Scientist: The binder covers a patch of helix, loop and strand on an NlpC/P60 domain-containing protein from Alphaproteobacteria.

The target sequence is: MAALRTFLYPKPDLKTRPAIPLSMNAKLKIVGARGNFSELDTGGWVFTAHLAAAGAHVRDFVAVAEEFTGIPYLWGGRDSMGLDCSGLVQMSLERAGIASLRDTDMQEATLGEALPEPLDFTRLTRGDLVFWKGHVGIMVDAERMIHANAHHMRVAVERLDIAMSRIARSDAGHVTCIKRLARR

The starting 72-residue minibinder is: ERLFSLAVAPNPEYGSYDFLFYGRKEDGSPEYIIFPYPAPSLSEEELKKVLKERGFELLKRRGNFYQVRRIR

Co-folded model of the target and the binder:
Amino acid sequence: MAALRTFLYPKPDLKTRPAIPLSMNAKLKIVGARGNFSELDTGGWVFTAHLAAAGAHVRDFVAVAEEFTGIPYLWGGRDSMGLDCSGLVQMSLERAGIASLRDTDMQEATLGEALPEPLDFTRLTRGDLVFWKGHVGIMVDAERMIHANAHHMRVAVERLDIAMSRIARSDAGHVTCIKRLARR
Amino acid sequence: ERLFSLAVAPNPEYGSYDFLFYGRKEDGSPEYIIFPYPAPSLSEEELKKVLKERGFELLKRRGNFYQVRRIR
Repeated sequence: MAALRTFLYPKPDLKTRPAIPLSMNAKLKIVGARGNFSELDTGGWVFTAHLAAAGAHVRDFVAVAEEFTGIPYLWGGRDSMGLDCSGLVQMSLERAGIASLRDTDMQEATLGEALPEPLDFTRLTRGDLVFWKGHVGIMVDAERMIHANAHHMRVAVERLDIAMSRIARSDAGHVTCIKRLARR
Repeated sequence: ERLFSLAVAPNPEYGSYDFLFYGRKEDGSPEYIIFPYPAPSLSEEELKKVLKERGFELLKRRGNFYQVRRIR
């Protein structure tokens, strides 16, 4: 499923009451179609334009992360109803066909390549992952970061320098590394 | 030469700017320095003066991020 969220309908008709929401990256098996709706093998109907074929991935995972702007922060969250910092990264990468581990420390250990130390913030680009102890964000450009964070209690875009100043006064402290993913 | 990366961020809670330095100690281990600079605004000329007073020379800038050199 490609859309941020969709609803599961009992009939292929927008005028019926939907049963449950479904989140991005939900894996669905389609067995039929009626109008603009697709039928699930387990019953119910979803709006066909919210779907993508298996293996149909976007190229820009940062654009996927930006779609989550305003989604509430939820400790341990990894769906479009609530996300934590590493959940945002994982959901965005999965939509782009890139595997990642669940937790921040595993992501720091396994994703991409670390930029050289000493860290050089003048070299940041869209898609760079900025890590702290127990926190991660995604650069949307050379200056701004998107992250699910407990200060805003939501997915928010803010200047990295402002976030660095704030986080430096917390237990997470200083930026520990910057990871860059291979270009696809 | 001892290169540091620097972020200069407004800190409205204190009416100041935070200077956040990332570099290395003489033994090669990471060095992180944070200091507040009380000011309502910060021009590039004032930034260079603050850096020089603290033993740094400005090398390059990109937005609110800088590369600086420690000159003692």

How do they meet?

Colleague: All structures and outcomes here are computed rather than measured. The binder lays its strands across the target's Phe121, Leu160 and Met164, which offer nonpolar surface among charged residues such as Glu117, Asp120, Asp161 and Arg169. Residues numbered above 100 are always the target's, and the rest are the binder's.

Scientist: What does S5L/F65Y do to the interaction?

Colleague: It is predicted to loosen it. The binder's Ser5 hydrogen-bonds to the target backbone at Leu119 and Phe121, whereas leucine only rests against Phe121 and Thr122. Tyrosine at 65 loses the phenylalanine's contacts with Leu160 and Met164. Either loss could be responsible, and the starting design stays.

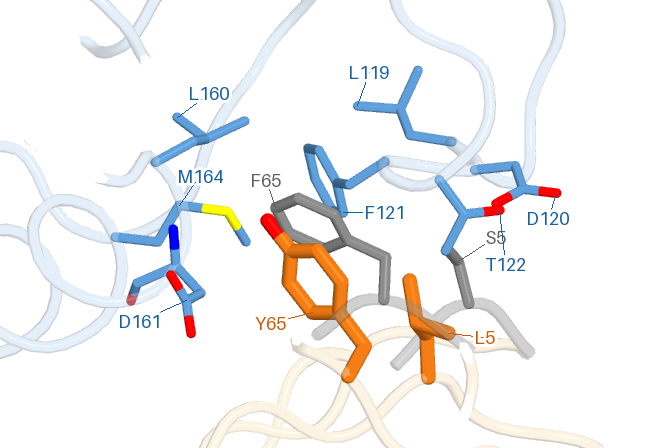
F65Y and S5L near Leu119, Phe121, Leu160 and Met164, with old side chains gray, new ones orange and target residues blue. The close-ups each come from a single predicted structure, whose polar contacts are dashed; the discussion ignores those that don't recur across predictions.

Scientist: Suppose I claim that D18Y/G23A/Y32H/F65D improves on the starting design. Do you agree?

Colleague: No, its predicted binding is far worse, with no reliable placement on the target. Tyrosine cannot reproduce Asp18's salt bridge to the target's Arg169, and aspartate puts a charge where Phe65 meets nonpolar side chains. Both are plausible causes, though the replacements at Gly23, near Pro118, and Tyr32, against His174, may contribute.

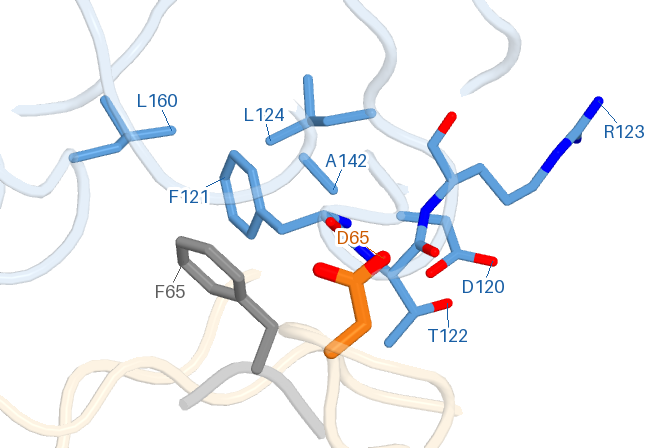
F65D laid onto the earlier pose, near the target's Phe121, Thr122 and Leu160.

Scientist: Does L3G/A7R/N11D/R24Y leave binding unchanged?

Colleague: No, predicted binding falls sharply, and the binder's position becomes uncertain. Arg24 forms a salt bridge with the target's Glu117, which tyrosine cannot do. Ala7 sits against Met164, where a long, charged arginine may not fit. Leu3 and Asn11 only graze the target, but their replacements cannot be cleared.

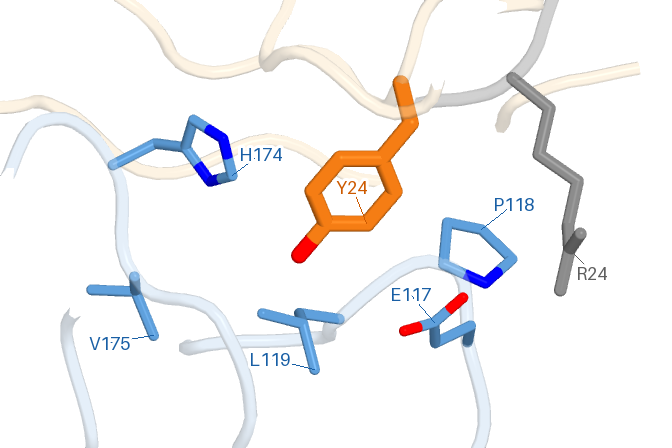
R24Y superimposed on the earlier pose, beside the target's Glu117 and Pro118.

Scientist: Which way does Y22L/I34V shift affinity?

Colleague: Steeply downward in the prediction, which finds no convincing complex. The binder's Tyr22 lies against Phe121, Met164, His174 and Val175, and hydrogen-bonds to the Val175 backbone. Leucine has neither the broad ring nor the hydroxyl. Ile34 merely brushes Ala168, so I suspect the tyrosine matters more.

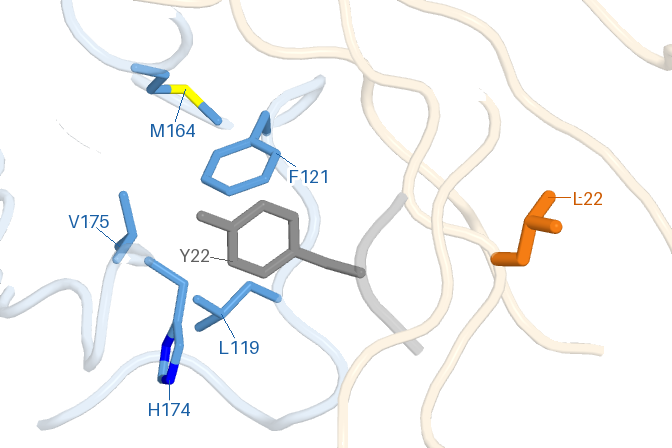
Y22L placed in the earlier pose, among the target's Phe121, Met164, His174 and Val175.

Scientist: Is there any binding benefit from Y14F/L20A?

Colleague: None; it is a large predicted liability. Position 14, in a binder loop, has no lasting target contact with either ring. Leu20, on the second strand, rests on the target's Ser165, and the shorter alanine loses that contact. It may leave a gap beside the target helix.

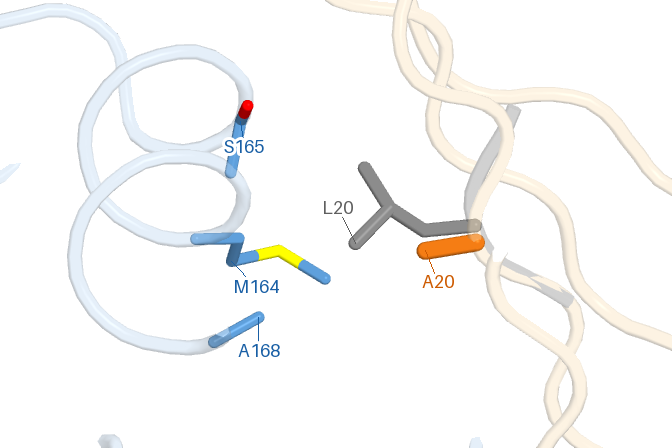
L20A beside the target's Met164, Ser165 and Ala168.

Scientist: After L3K/Y32S, how well does it bind?

Colleague: Less well than the starting design, by prediction. Position 3 skims the target's Pro118 either way, and serine at 32 still touches His174. Serine offers less surface than a tyrosine ring, but the contacts don't clearly explain the decline.

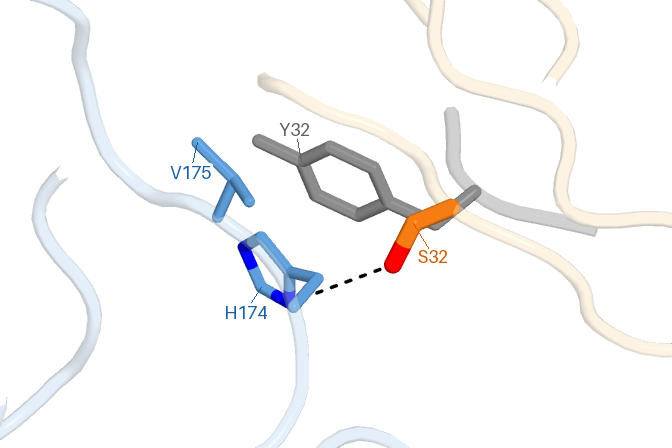
Y32S next to the target's His174 and Val175.

Scientist: What happens to the interaction with A9G/I34M/R62E/F65W?

Colleague: It is expected to loosen greatly, leaving no trustworthy pose. The binder's Arg62 hydrogen-bonds to the Thr122 backbone, and glutamate reverses its charge near the acidic Asp120. Tryptophan may be too bulky for Phe65's place, while glycine removes the methyl that Ala9 sets against Asp161. The effect of methionine at 34 cannot be separated from these.

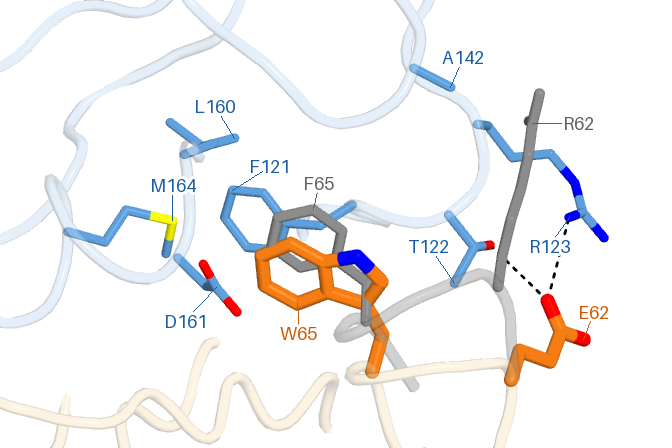
F65W and R62E near the target's Phe121, Thr122 and Leu160.

Scientist: Would you agree that L3I/F65Y is a better binder than the best design so far?

Colleague: I disagree; it is modelled as worse. Isoleucine, like Leu3, hardly reaches Pro118. Tyr65 keeps Leu160 this time and hydrogen-bonds to the Asp161 backbone, but again loses Met164. Elsewhere, Ser5 loses its bond to Phe121 and Asn64 leaves Asp161. The added hydroxyl may disturb how the binder seats, although both tyrosine designs carry another replacement.

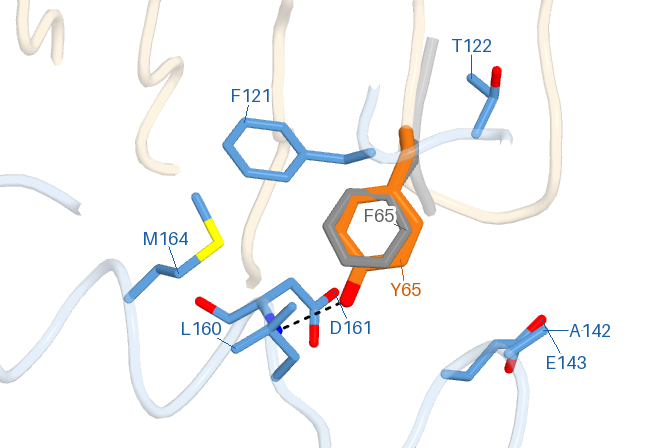
F65Y among the target's Phe121, Leu160, Asp161 and Met164.

Scientist: Does binding stay the same with S5D/A9V?

Colleague: No, the computed binding drops a long way. Aspartate at 5 keeps a hydrogen bond to the Leu119 backbone but loses the one to Phe121, and brings its negative charge close to the target's Asp120. Valine at 9 reaches beyond Asp161 to Ile162 and Ser165, while Ala7 comes off Met164. Repulsion and crowding could both contribute.

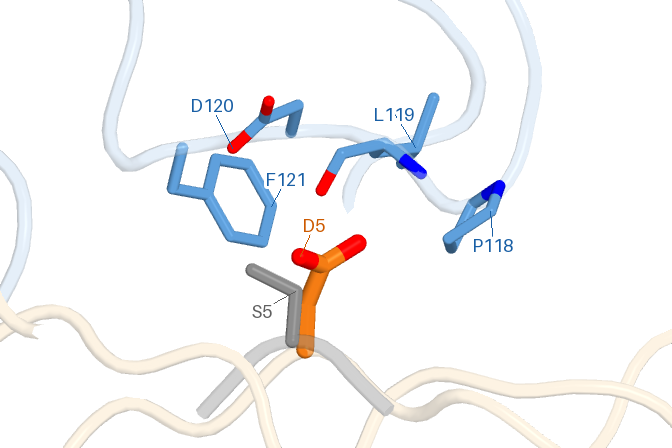
S5D beside the target's Leu119, Asp120 and Phe121.

Scientist: In which direction does A7Q/R24S/N64L/F65E move affinity?

Colleague: Far downward, according to the prediction, and no dependable pose emerges. Glutamate replaces the Phe65 ring with a charge near the target's Asp161, and serine gives up Arg24's salt bridge to Glu117. Glutamine adds polar bulk by Met164, and leucine puts a nonpolar group where Asn64 meets Asp161. Any of these might hurt.

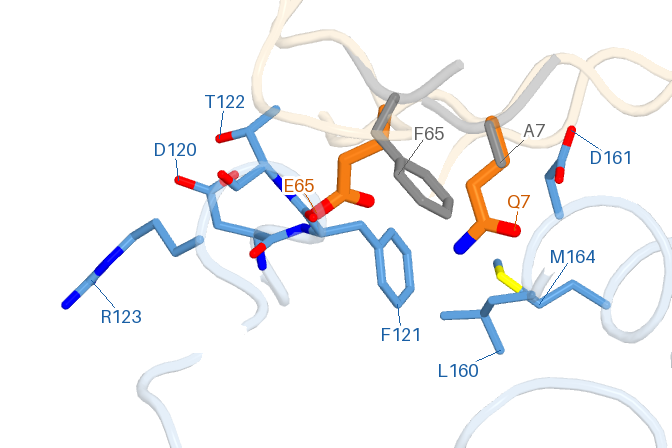
F65E and A7Q overlaid on the earlier pose, near the target's Phe121, Asp161 and Met164.

Scientist: Does E26P/P30R/I34M/N64H bring any benefit?

Colleague: Yes, a predicted benefit, making this the best design so far. Pro30 has no stable target contact, but arginine there forms a salt bridge with Glu117 and hydrogen-bonds to the Thr176 backbone. Met34 lies against Ala168 and Arg169, reaching further than isoleucine. His64 retains the Asp161 contact and adds hydrogen bonds to Glu143 and Arg159. Position 26 stays off the target.

The gain probably comes from engaging the rim of the patch, though no single replacement can take the credit. All four carry forward.

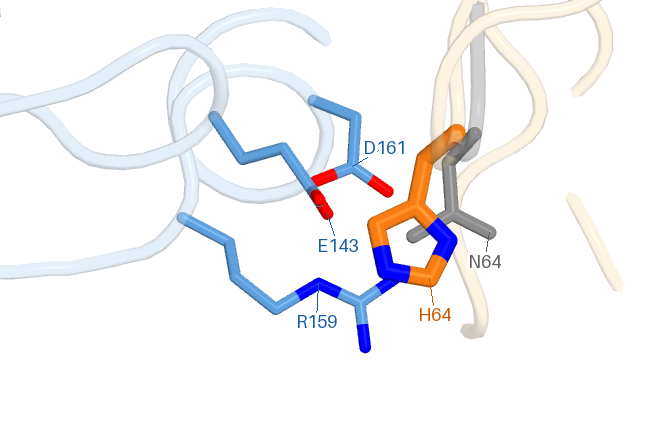
N64H with the target's Glu143, Arg159 and Asp161.

Scientist: On that background, how well does V8A/N11Q/R62K/F65Q bind?

Colleague: Probably much less well, as the prediction cannot place it with confidence. Arg62 now hydrogen-bonds to the backbone of both Thr122 and Leu124. Lysine keeps the charge but lacks arginine's forked set of donors. Glutamine at 65 removes the ring from Phe121 and Leu160. Val8 and Asn11 make only glancing contacts, so they are less obvious suspects.

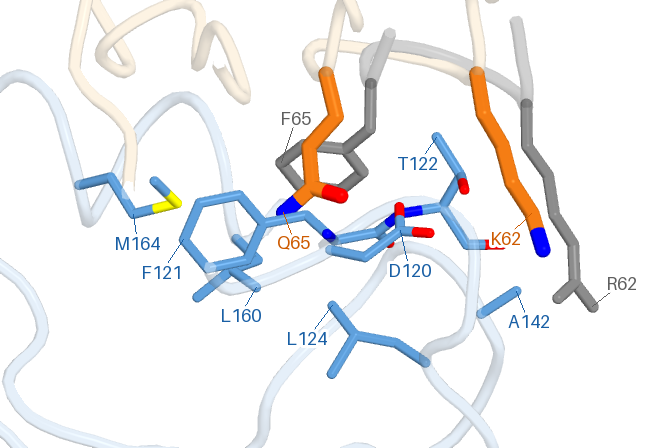
F65Q and R62K laid onto the earlier pose, near the target's Phe121, Thr122, Leu124 and Leu160.

Scientist: How does A9E/D18V/M34R/R62M affect the interaction?

Colleague: It is predicted to loosen it severely, with no settled arrangement. Glutamate at 9 would face the target's Asp161, and arginine at 34 its Arg169, both pairings of like charges. Valine loses Asp18's bonds to Ser165 and Arg169, and methionine cannot donate Arg62's hydrogen bonds. The blame may well be shared.

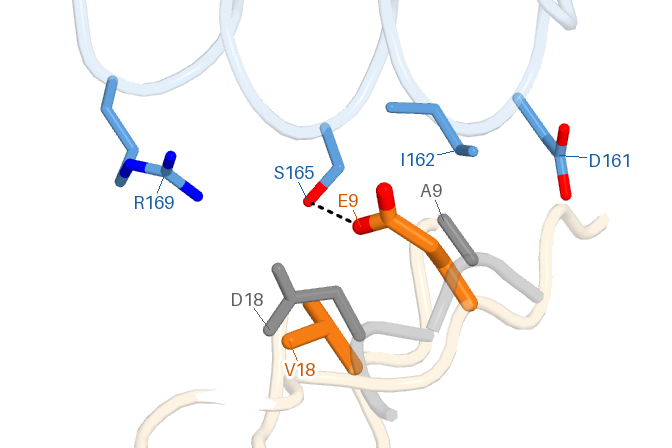
A9E and D18V near the target's Asp161, Ser165 and Arg169.

Scientist: My next claim is that S5G/L6V beats the best design so far. Agree or disagree?

Colleague: Agree; it is predicted to bind better, and both replacements carry forward. Gly5 gives up serine's contacts with Phe121 and makes a backbone-to-backbone hydrogen bond with the target's Leu119. Val6 lightly touches Phe121, where Leu6 has no steady contact. Arg62 also reaches Ala142, though some contacts elsewhere lapse. Removing the side chain at 5 may let the backbones approach, which would fit the poorer leucine and aspartate designs, but valine could contribute too.

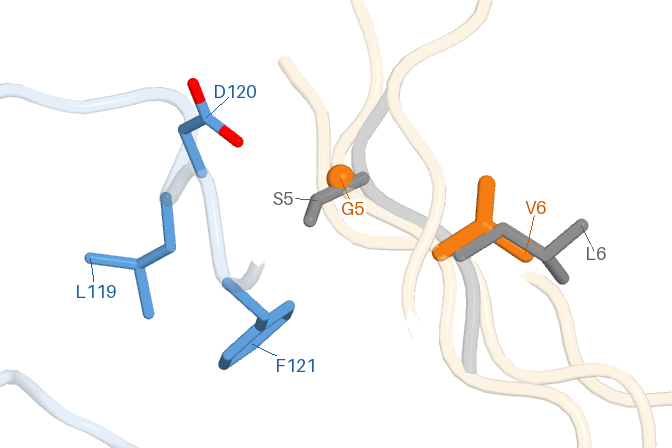
S5G and L6V alongside the target's Leu119, Asp120 and Phe121.

Scientist: Is binding unaffected by A9I/R30T?

Colleague: No, it is expected to fall substantially. Like valine earlier, isoleucine at 9 spreads onto Ile162 and Ser165 while Ala7 loses Met164. Gly5's backbone bond and Pro10's contact with Ile162 also disappear, suggesting that a branched side chain displaces the first strand. Thr30 hydrogen-bonds to Glu117 and Leu119, but forfeits arginine's salt bridge and its bond to Thr176.

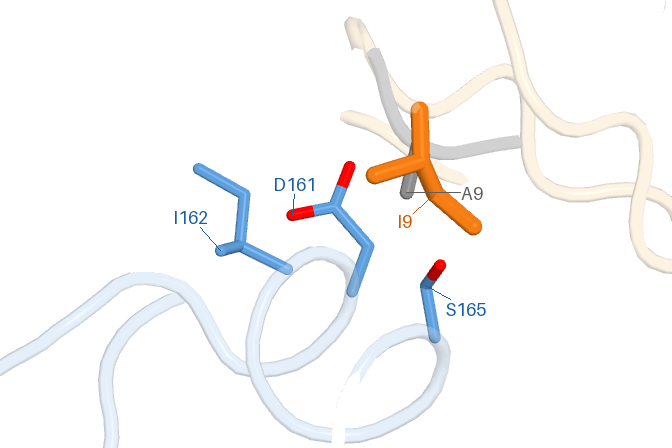
A9I against the target's Asp161, Ile162 and Ser165.

Scientist: Where does A7K/D18N send affinity?

Colleague: Sharply down in the prediction, with the binder's placement unresolved. Lysine puts a long, charged side chain where Ala7 meets the target's Met164. Asparagine could still hydrogen-bond to Ser165, but lacks Asp18's charge for pairing with Arg169. Either could account for it.

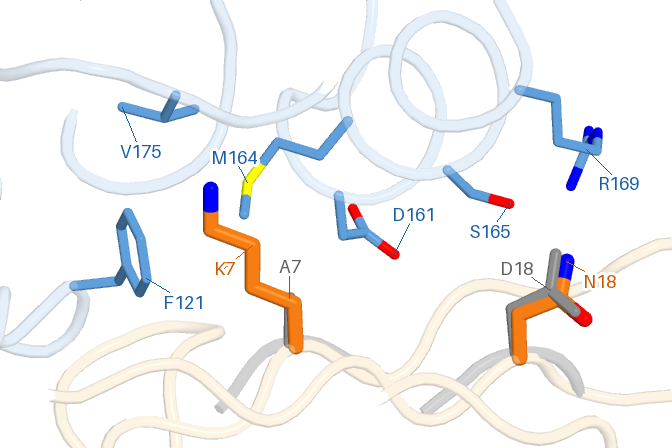
A7K and D18N set into the earlier pose, near the target's Met164, Ser165 and Arg169.

Scientist: Is anything gained from G23V/K60N?

Colleague: No, it carries a heavy predicted cost. The binder's Lys60 rests on Thr122 and forms a salt bridge with Asp120, despite the nearby positive Arg123. Asparagine loses that bridge and scarcely reaches Thr122. Valine at 23 loses glycine's faint contact with Pro118, and Gly5's bond to Leu119 disappears. Lost charge pairing and added bulk may both unsettle this edge.

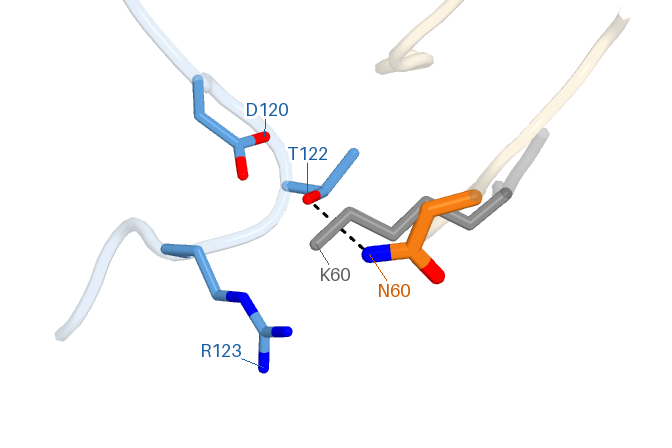
K60N near the target's Asp120, Thr122 and Arg123.

Scientist: Which design is best overall?

Colleague: The one carrying S5G/L6V/E26P/P30R/I34M/N64H. Its predicted binding is far better than the starting design's, and its interface is modelled with confidence.

Its sequence is: ERLFGVAVAPNPEYGSYDFLFYGRKPDGSREYIMFPYPAPSLSEEELKKVLKERGFELLKRRGHFYQVRRIR

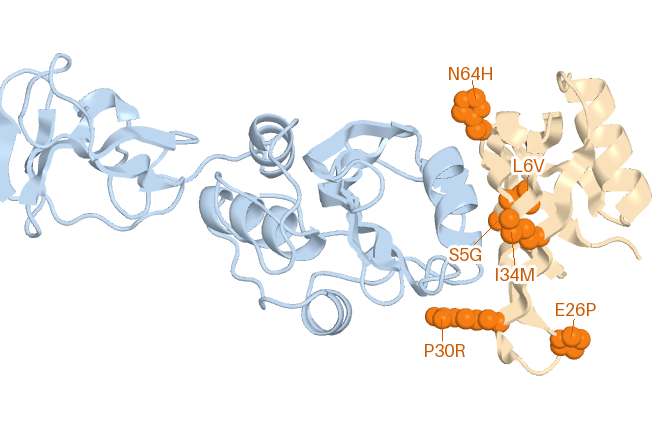
The final complex, with the target pale blue, the binder pale orange and side chains that differ from the start as orange spheres.

Scientist: So what does this target want from a binder?

Colleague: Every design changes several positions, so the individual preferences are inferences. The predictions favor a nonpolar center, with binder Phe65 against the target's Phe121 and Leu160, Tyr22 against Phe121 and Met164 while bonding to Val175, and Leu20 on the helix at Met164 and Ser165. They favor small residues along the first strand: Gly5 by the Leu119 backbone, Ala7 by Met164 and Ala9 by Asp161.

Around the rim they favor complementary charges, with Asp18 facing Arg169, Arg24 and Arg30 facing Glu117, and Lys60 facing Asp120. Arg62 and His64 supply hydrogen bonds, while Tyr32 and Met34 cover His174 and Ala168.

They disfavor bulk at binder positions 5, 7 and 9, polar or larger substitutes for Phe65, trimming Leu20 or Tyr22, breaking the salt bridges, and placing acidic side chains beside the target's Asp120 or Asp161.